The binder covered a mixed surface on its target, a DUF2750 domain-containing protein from Pseudomonas morbosilactucae. Strands and loops supplied a largely hydrophobic patch, and the adjoining helices added acidic and aromatic side chains.

Target sequence: MTAHPQKLHNLLQMAPEARLDYFIRKIADFEVVWALVDAQGHLARGLDRSSVPFWPEEAIATLCACGPWQGFSAQPMVVTDFLARCPGLQVEVFPVPDQPGLRPDMAELVQQIREELAQYE

Starting design, a 72-residue minibinder: QEFDFSWFREPSRIYRAIARLIEEADEEGGSDEEVFEKIKEAFPDGDEETLERYFRAVRRVYRRLKRRRRRR

Predicted starting complex, target first:
């Protein structure tokens, strides 16, 4: 991974609204989204167990594999699969160890990602 | 079940393999067609439409990142 430890530290300190904005920009740019999965391939669940967390980068997801998600590993999904399969879920965007992520309206999230993707052709 | 994610187990392996093969081909001068044949060889039981979709996405990003590093 190309992320520096200082960059990761700064990202983890961001407010949840800033983490949502960062998530949208990064997954549109890299066209990949990261989830955490256990050894059986089951996706991590949020604290309310009705949401599924996603992260913008492998290194970020890996740092968040702690506490309730200890032993989980980062797994990629191309963004087009995310847009096709995940609007039926409540996504929790970019949670960090000390703070939950936002749970946006999924129709709005999809629209924002598509608008951002348009910048990259 | 509404939250059946069993389909998610293979995408990580596919993505990582494709990224490596694209990087190798860029270093060696291989064509897109040669790379995709190698992908199909690596995943002989894989769904070809899924493999092609992942190939196009990863290659698009790879080329974009390389363009950002080029001098004008």
């Amino acid at each position: 991974m190309t992320a520096h430890p200082q960059k990761l530290h700064n990202l983890l300190q961001m407010a949840p609204e800033a983490r949502l904005d960062y998530f949208i920009r990064k997954i549109a740019d890299f066209e990949v989204v990261w989830a955490l999965v256990d050894a059986q391939g089951h996706l991590a669940r949020g604290l309310d167990r009705s949401s599924v967390p996603f992260w913008p980068e492998e290194a970020i997801a890996t740092l968040c594999a702690c506490g309730p998600w200890q032993g989980f590993s980062a797994q990629p999904m191309v963004v087009t699969d995310f847009l096709a399969r995940c609007p039926g879920l409540q996504v929790e965007v970019f949670p960090v160890p000390d703070q939950p992520g936002l749970r946006p309206d999924m129709a709005e999230l999809v629209q924002q990602i598509r608008e951002e993707l348009a910048q990259y052709e | 079940q509404e939250f059946d994610f069993s389909w998610f187990r293979e995408p990580s392996r596919i993505y990582r393999a494709i990224a490596r093969l694209i990087e190798e081909a860029d270093e060696e001068g291989g064509s897109d067609e040669e790379v995709f044949e190698k992908i199909k060889e690596a995943f002989p039981d894989g769904d070809e439409e899924t493999l092609e979709r992942y190939f196009r996405a990863v290659r698009r990003v790879y080329r974009r990142l390389k363009r950002r590093r080029r001098r004008r």

All structures and binding effects described here were computed, and none was measured.

At the start, F3, F5, W7 and F8 in the binder's N-terminal loop lay over a region that included target L43, M77, R85 and L89. Binder helix 1 placed S12 and Y15 against target P76 and paired R16 with target E58. Helix 3 ran past target V78 and F30, and its arginines formed salt bridges with target D81, E31 and D29. Every substitution below was made in the binder.

## Trial 1: D4A and E52R

With D4A in the loop and E52R in helix 3, the variant ranked worse than the starting design and was dropped. Neither acidic residue had been in steady contact with the target, yet the variant could not be placed reliably. The contacts did not explain this result.

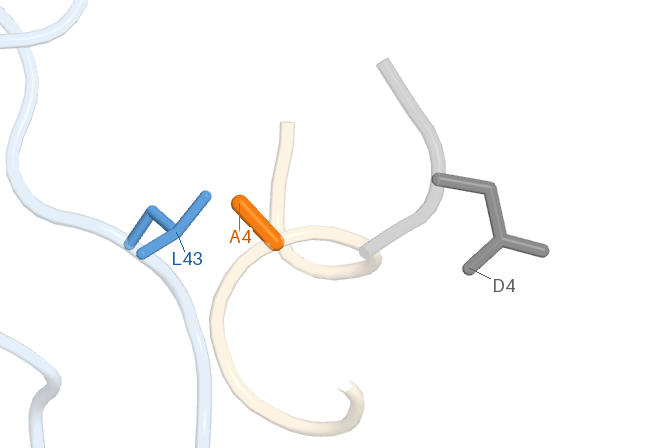
D4A near target L43, overlaid on the earlier pose, with the old side chain gray, the new one orange and the target residue blue. Only one of the repeated predictions is pictured each time, with dashes for its possible hydrogen bonds; a bond that most other predictions lack is treated as absent in the text.

## Trial 2: F3L and L65H

F3L in the loop and L65H in helix 3 together gave higher predicted affinity. Leucine kept the contact with target L89 but gave up target R45, which now formed a hydrogen bond with the backbone of binder Q1. Histidine stayed against target F30 and added a hydrogen bond to the backbone of target D29. A polar ring plausibly suited this boundary between aromatic and acidic surface, although neither substitution was tested alone. Both were carried forward in the best design so far.

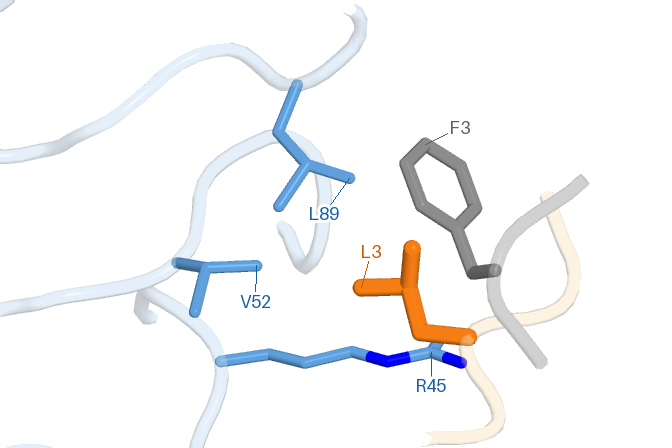
F3L with target R45, V52 and L89.

## Trial 3: R16V and R60V

The pair R16V and R60V underperformed the best design so far by a wide margin in silico. In helix 1, R16 had lain against target W34 and P76, paired with E58 and hydrogen-bonded to the backbone of A74. In helix 3, R60 had paired with target E31. Valine has neither the reach nor the charge for these salt bridges, which may be why no dependable binding arrangement emerged.

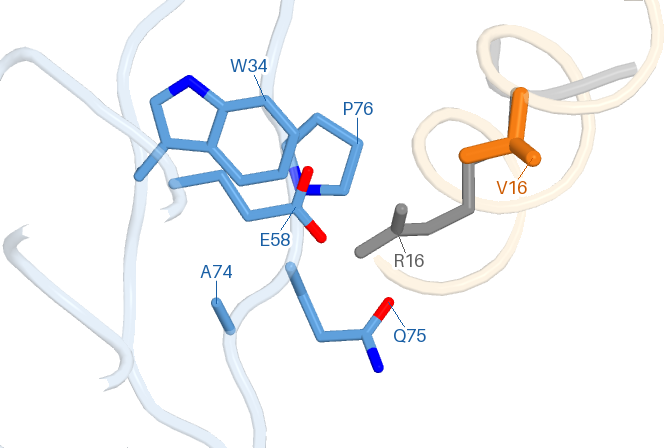
R16V overlaid on the earlier pose, with target W34, E58, A74 and P76.

## Trial 4: E2K and L3A

The loop substitutions E2K and L3A lowered predicted affinity. Binder E2 had only grazed target R45, and lysine found no lasting partner. Alanine lost the contact with target L89 and merely brushed R45, while the hydrogen bond from binder Q1 disappeared. Reduced hydrophobic coverage or a new positive charge near the target arginine could have been responsible.

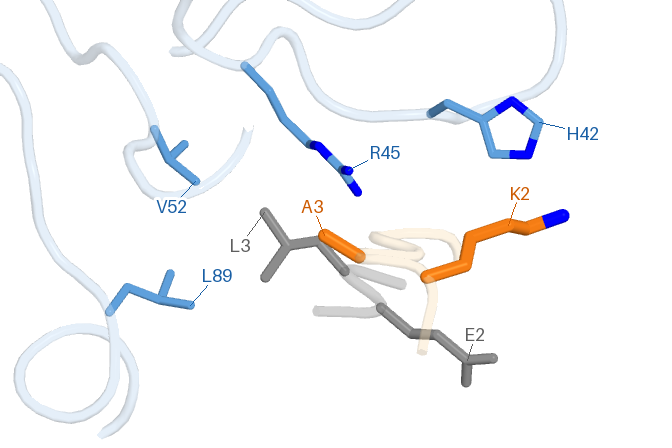
L3A and E2K with target H42, R45, V52 and L89.

## Trial 5: R16H and H65Y

A variant carrying R16H in helix 1 and H65Y in helix 3 was far inferior by the score. Its position on the target was uncertain. Histidine, shorter than arginine and mostly neutral, probably could not sustain the salt bridge to target E58. The larger tyrosine may also have fitted poorly where binder H65 had met target D29 and F30.

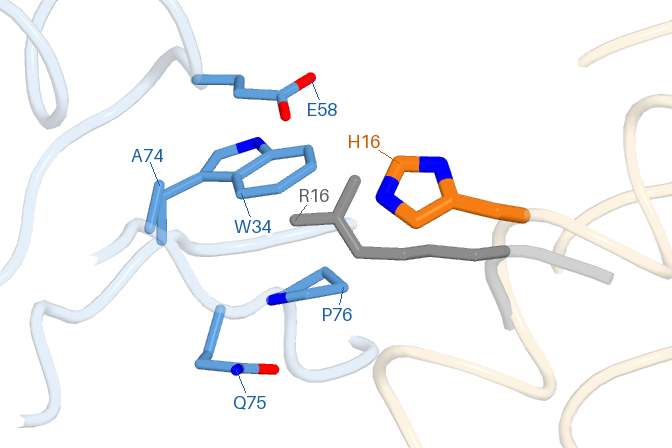
R16H with target W34, E58, A74 and P76.

## Trial 6: Y15L and R60V

Combining Y15L in helix 1 with R60V in helix 3 gave much lower predicted affinity. The substitutions removed a ring that had rested on target V32 and P76, along with the charge that had paired with target E31. No trustworthy pose remained, and the two effects could not be separated.

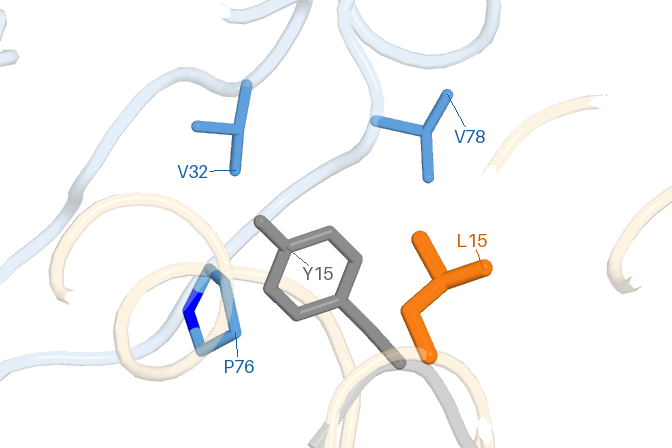
Y15L overlaid on the earlier pose, with target V32, P76 and V78.

## Trial 7: E2R and F8Y

With E2R and F8Y in the loop, the design ranked worse. Binder F8 had sat against target L43 and M77, whereas tyrosine lay against target Q75 and P76, perhaps because its hydroxyl was poorly accommodated in the nonpolar site. Arginine at position 2, like lysine earlier, made no steady contact, and the bond between binder Q1 and target R45 was again lost.

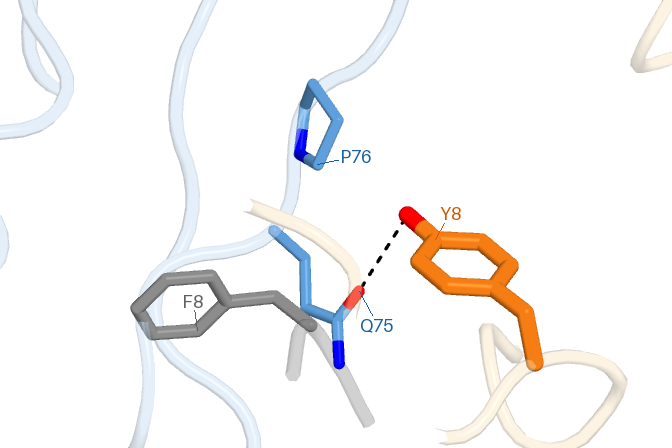
F8Y with target Q75 and P76, the old binder overlaid on the new pose.

## Trial 8: R64Y and R68K

The helix 3 substitutions R64Y and R68K underperformed in silico. Binder R64 had engaged target E31, Y120 and the backbone of D29; tyrosine instead met target F30 and hydrogen-bonded to K7. Lysine kept the charge at position 68 but lost the salt bridge to target D29 and only skimmed H4. Binder R56 and R60 picked up interactions with target E31 and D29, respectively, apparently without making up the loss.

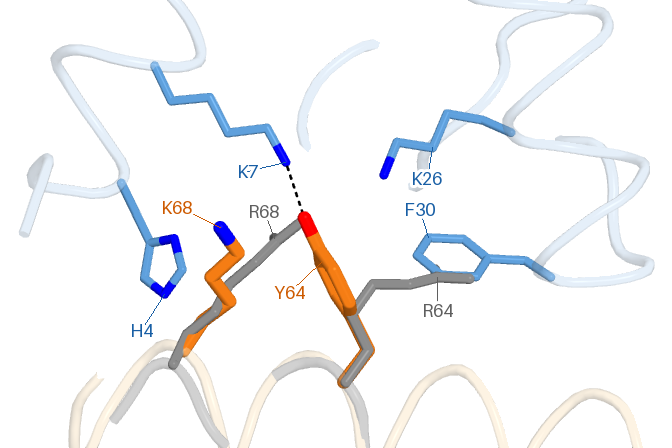
R64Y and R68K with target H4, K7, K26 and F30, the old binder overlaid on the new pose.

## Trial 9: F8L and R68H

F8L in the loop, paired with R68H in helix 3, was inferior by the score. Leucine retained target L43 and M77 and also reached V37, but histidine made no stable contact in place of the salt bridge to target D29. That bridge was a plausible cause, although the contacts of binder Q1 with target R45 and binder R16 with target P76 also disappeared.

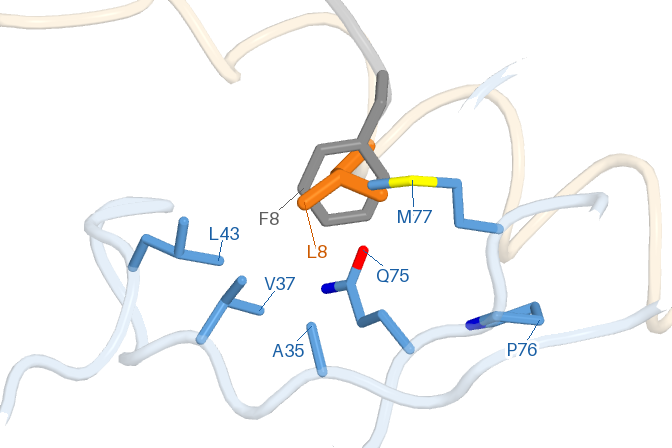
F8L with target V37, L43, M77 and neighboring residues.

## Trial 10: R16Y and R68V

After R16Y in helix 1 and R68V in helix 3, the design ranked far worse. Neutral side chains replaced the partners of target E58 and D29, and the binder had no well-defined placement. Valine, histidine and tyrosine at position 16 had now all accompanied large losses. This suggested a need for arginine's length and charge, though a second substitution was always present.

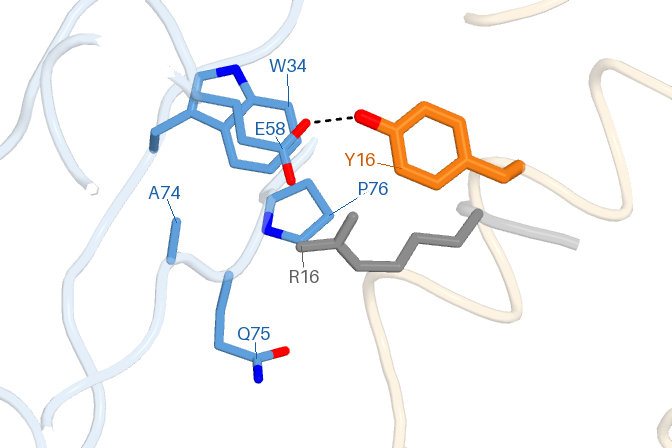
R16Y with target W34, E58, A74 and P76.

## Trial 11: S12V and V61H

S12V in helix 1 and V61H in helix 3 sharply lowered predicted affinity. Binder S12 had hydrogen-bonded to target Q75 beside P76, and binder V61 had fitted against target F30 and E31. Crowding by either larger residue, or loss of the serine hydroxyl, could have mattered, but the modelled complex was too uncertain to tell.

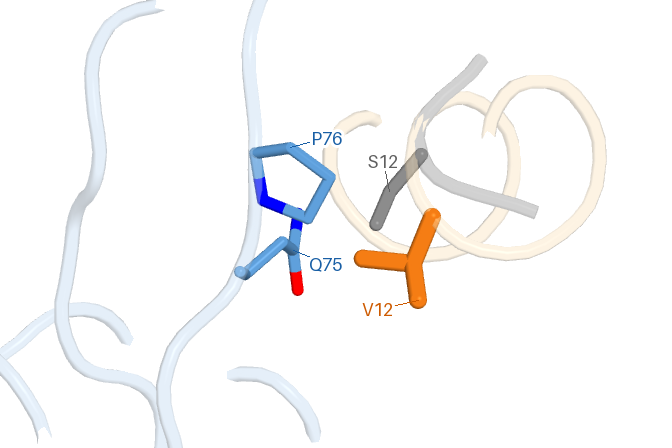
S12V with target Q75 and P76.

## Trial 12: R9L and E10V

The loop substitutions R9L and E10V greatly outperformed the best design so far in silico. Neither charged residue had held a steady target contact in that design. Leucine now settled against target M77, and valine lightly touched target Q75 and P76. Nearby, binder F8 gained target R85, binder S12 exchanged target Q75 and P76 for contact with W34 and a hydrogen bond to E58, and binder R16 released the backbone of target A74.

A more hydrophobic loop seemed to suit the exposed strands, though the gain could not be assigned to either substitution. Both were kept, and this variant became the best design so far.

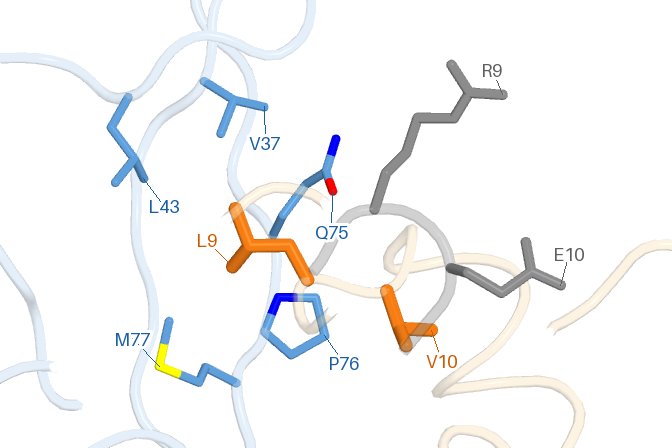
R9L and E10V with target V37, L43, Q75, P76 and M77.

## Trial 13: D4A and Y15F

D4A in the loop and Y15F in helix 1 ranked far worse than the new best design so far, leaving no reliable pose. Binder Y15 had contacted target V32, W34 and P76, and phenylalanine removed only its hydroxyl. Binder D4 had no steady target partner, so the contacts offered little explanation. Since both variants containing D4A lost their placement, the aspartate may have supported the loop's shape.

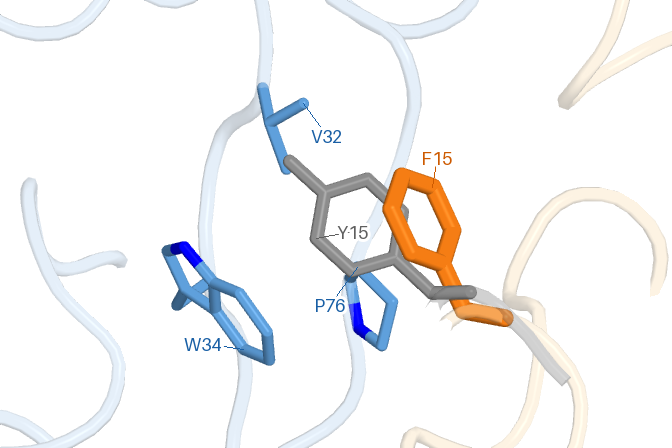
Y15F with target V32, W34 and P76.

## Trial 14: S6E and W7L

With S6E and W7L in the loop, predicted affinity was much lower. Unlike serine, glutamate contacted target H42 and L43 and hydrogen-bonded to the L43 backbone. Leucine, however, lost the tryptophan's contact with target R85. The binder shifted, bringing its F5 against target F54 and C86 and breaking the salt bridge between its R53 and target D81. A broad ring against the target arginine may have helped hold the earlier pose.

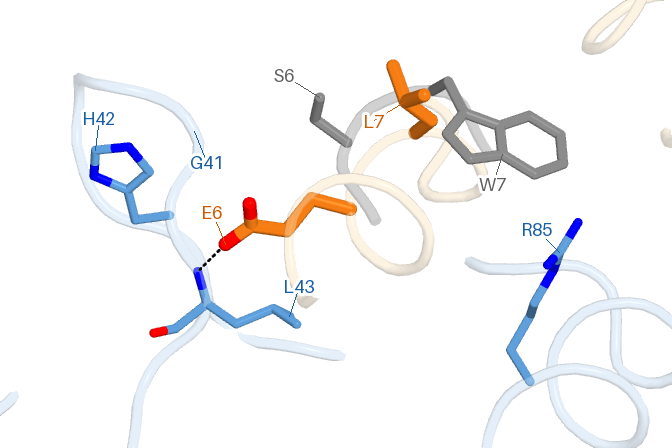
S6E and W7L with target G41, H42, L43 and R85.

## Trial 15: Y54A and R68S

Y54A and R68S, both in helix 3, were far inferior by the score. Binder Y54 had lain against target M77 and V78 and hydrogen-bonded to the backbones of P76 and V78; alanine scarcely reached V78. Serine lost the salt bridge to target D29, and binder A57 also left target V78. Both shortened side chains probably loosened the helix's hold.

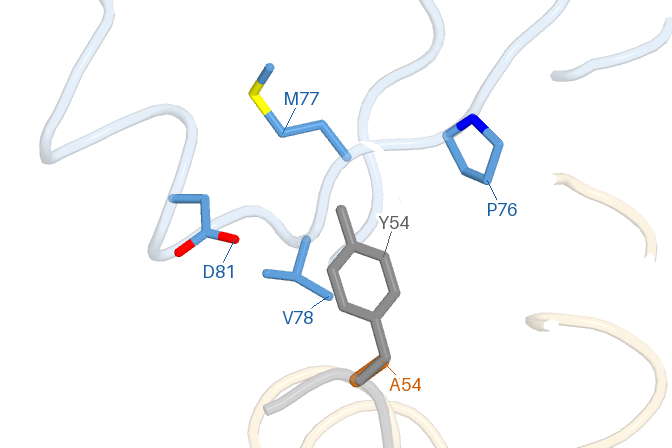
Y54A with target P76, M77, V78 and D81.

## Trial 16: W7L and R20A

W7L in the loop, this time with R20A in helix 1, underperformed heavily in silico. Position 20 had no steady target contact before or after. Leucine again lost target R85, and the pose again shifted, separating binder S12 from target W34 and E58 and binder Y15 from target V32. The recurrence with a different partner substitution strengthened the inference that W7 anchored the loop.

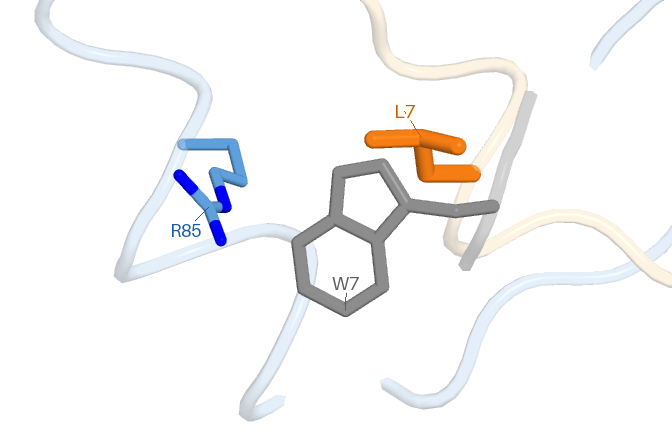
W7L with target R85.

## Trial 17: F5E and Y15L

The combination of F5E in the loop and Y15L in helix 1 ranked worse. Position 5 left target L43 and L89 for H42, as might be expected of a charge introduced beside leucines. Binder L15 kept target P76 but lost V32 and W34, and binder S12 and R16 both disengaged from target E58. Weaker hydrophobic coverage and the lost polar bonds could both have contributed.

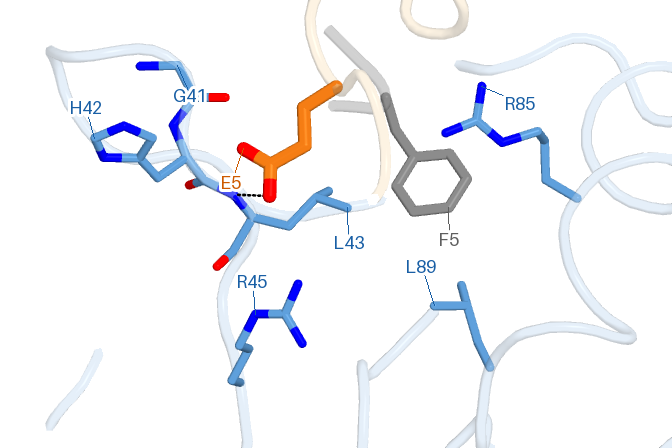
F5E with target H42, L43, L89 and neighboring residues.

## Trial 18: F5M and Y54V

F5M in the loop and Y54V in helix 3 left predicted affinity about unchanged and were not adopted. Methionine kept target L43 but not L89. Valine stayed against target V78 without the tyrosine's backbone hydrogen bonds or its contact with M77. Nonpolar contact may have been sufficient at both positions, although one substitution could have offset the other.

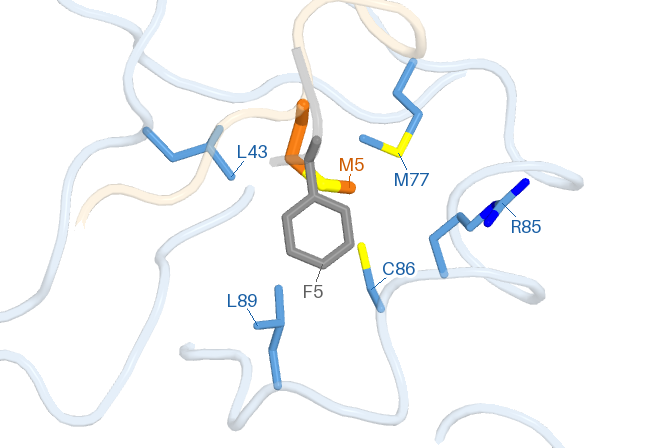
F5M with target L43, M77, R85, C86 and L89.

## The resulting design and the target's preferences

The best design overall came from trial 12. It carried F3L, R9L, E10V and L65H and ranked far better than the start, with a confidently predicted interface.

Final sequence: QELDFSWFLVPSRIYRAIARLIEEADEEGGSDEEVFEKIKEAFPDGDEETLERYFRAVRRVYRRHKRRRRRR

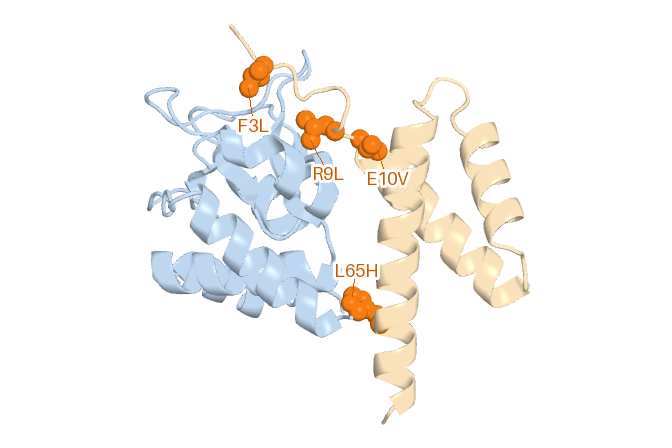
The whole final complex, with the target pale blue, the binder pale orange and side chains that differ from the start shown as orange spheres.

Because substitutions came in pairs, preferences at single positions remain inferences. In the binder's loop, the predictions favored hydrophobic side chains: phenylalanine or methionine at position 5 against target L43, W7 against target R85, and F8 and L9 against target M77, with V10 alongside. In helix 1 they favored a small, polar S12 and a long, positive R16 at target E58, with Y15 covering target V32, W34 and P76.

In helix 3, the favored pattern was tyrosine or valine at position 54 against target V78, a compact V61 against target F30, and H65 where target F30 meets D29. Binder R53, R60, R64 and R68 matched the acidic target residues D81, E31 and D29. The predictions argued against replacing the arginines that face target E58, E31 and D29, shrinking binder W7 or Y15, adding polarity at binder positions 5 and 8, or assuming that a residue without target contacts, such as binder D4, is free to change.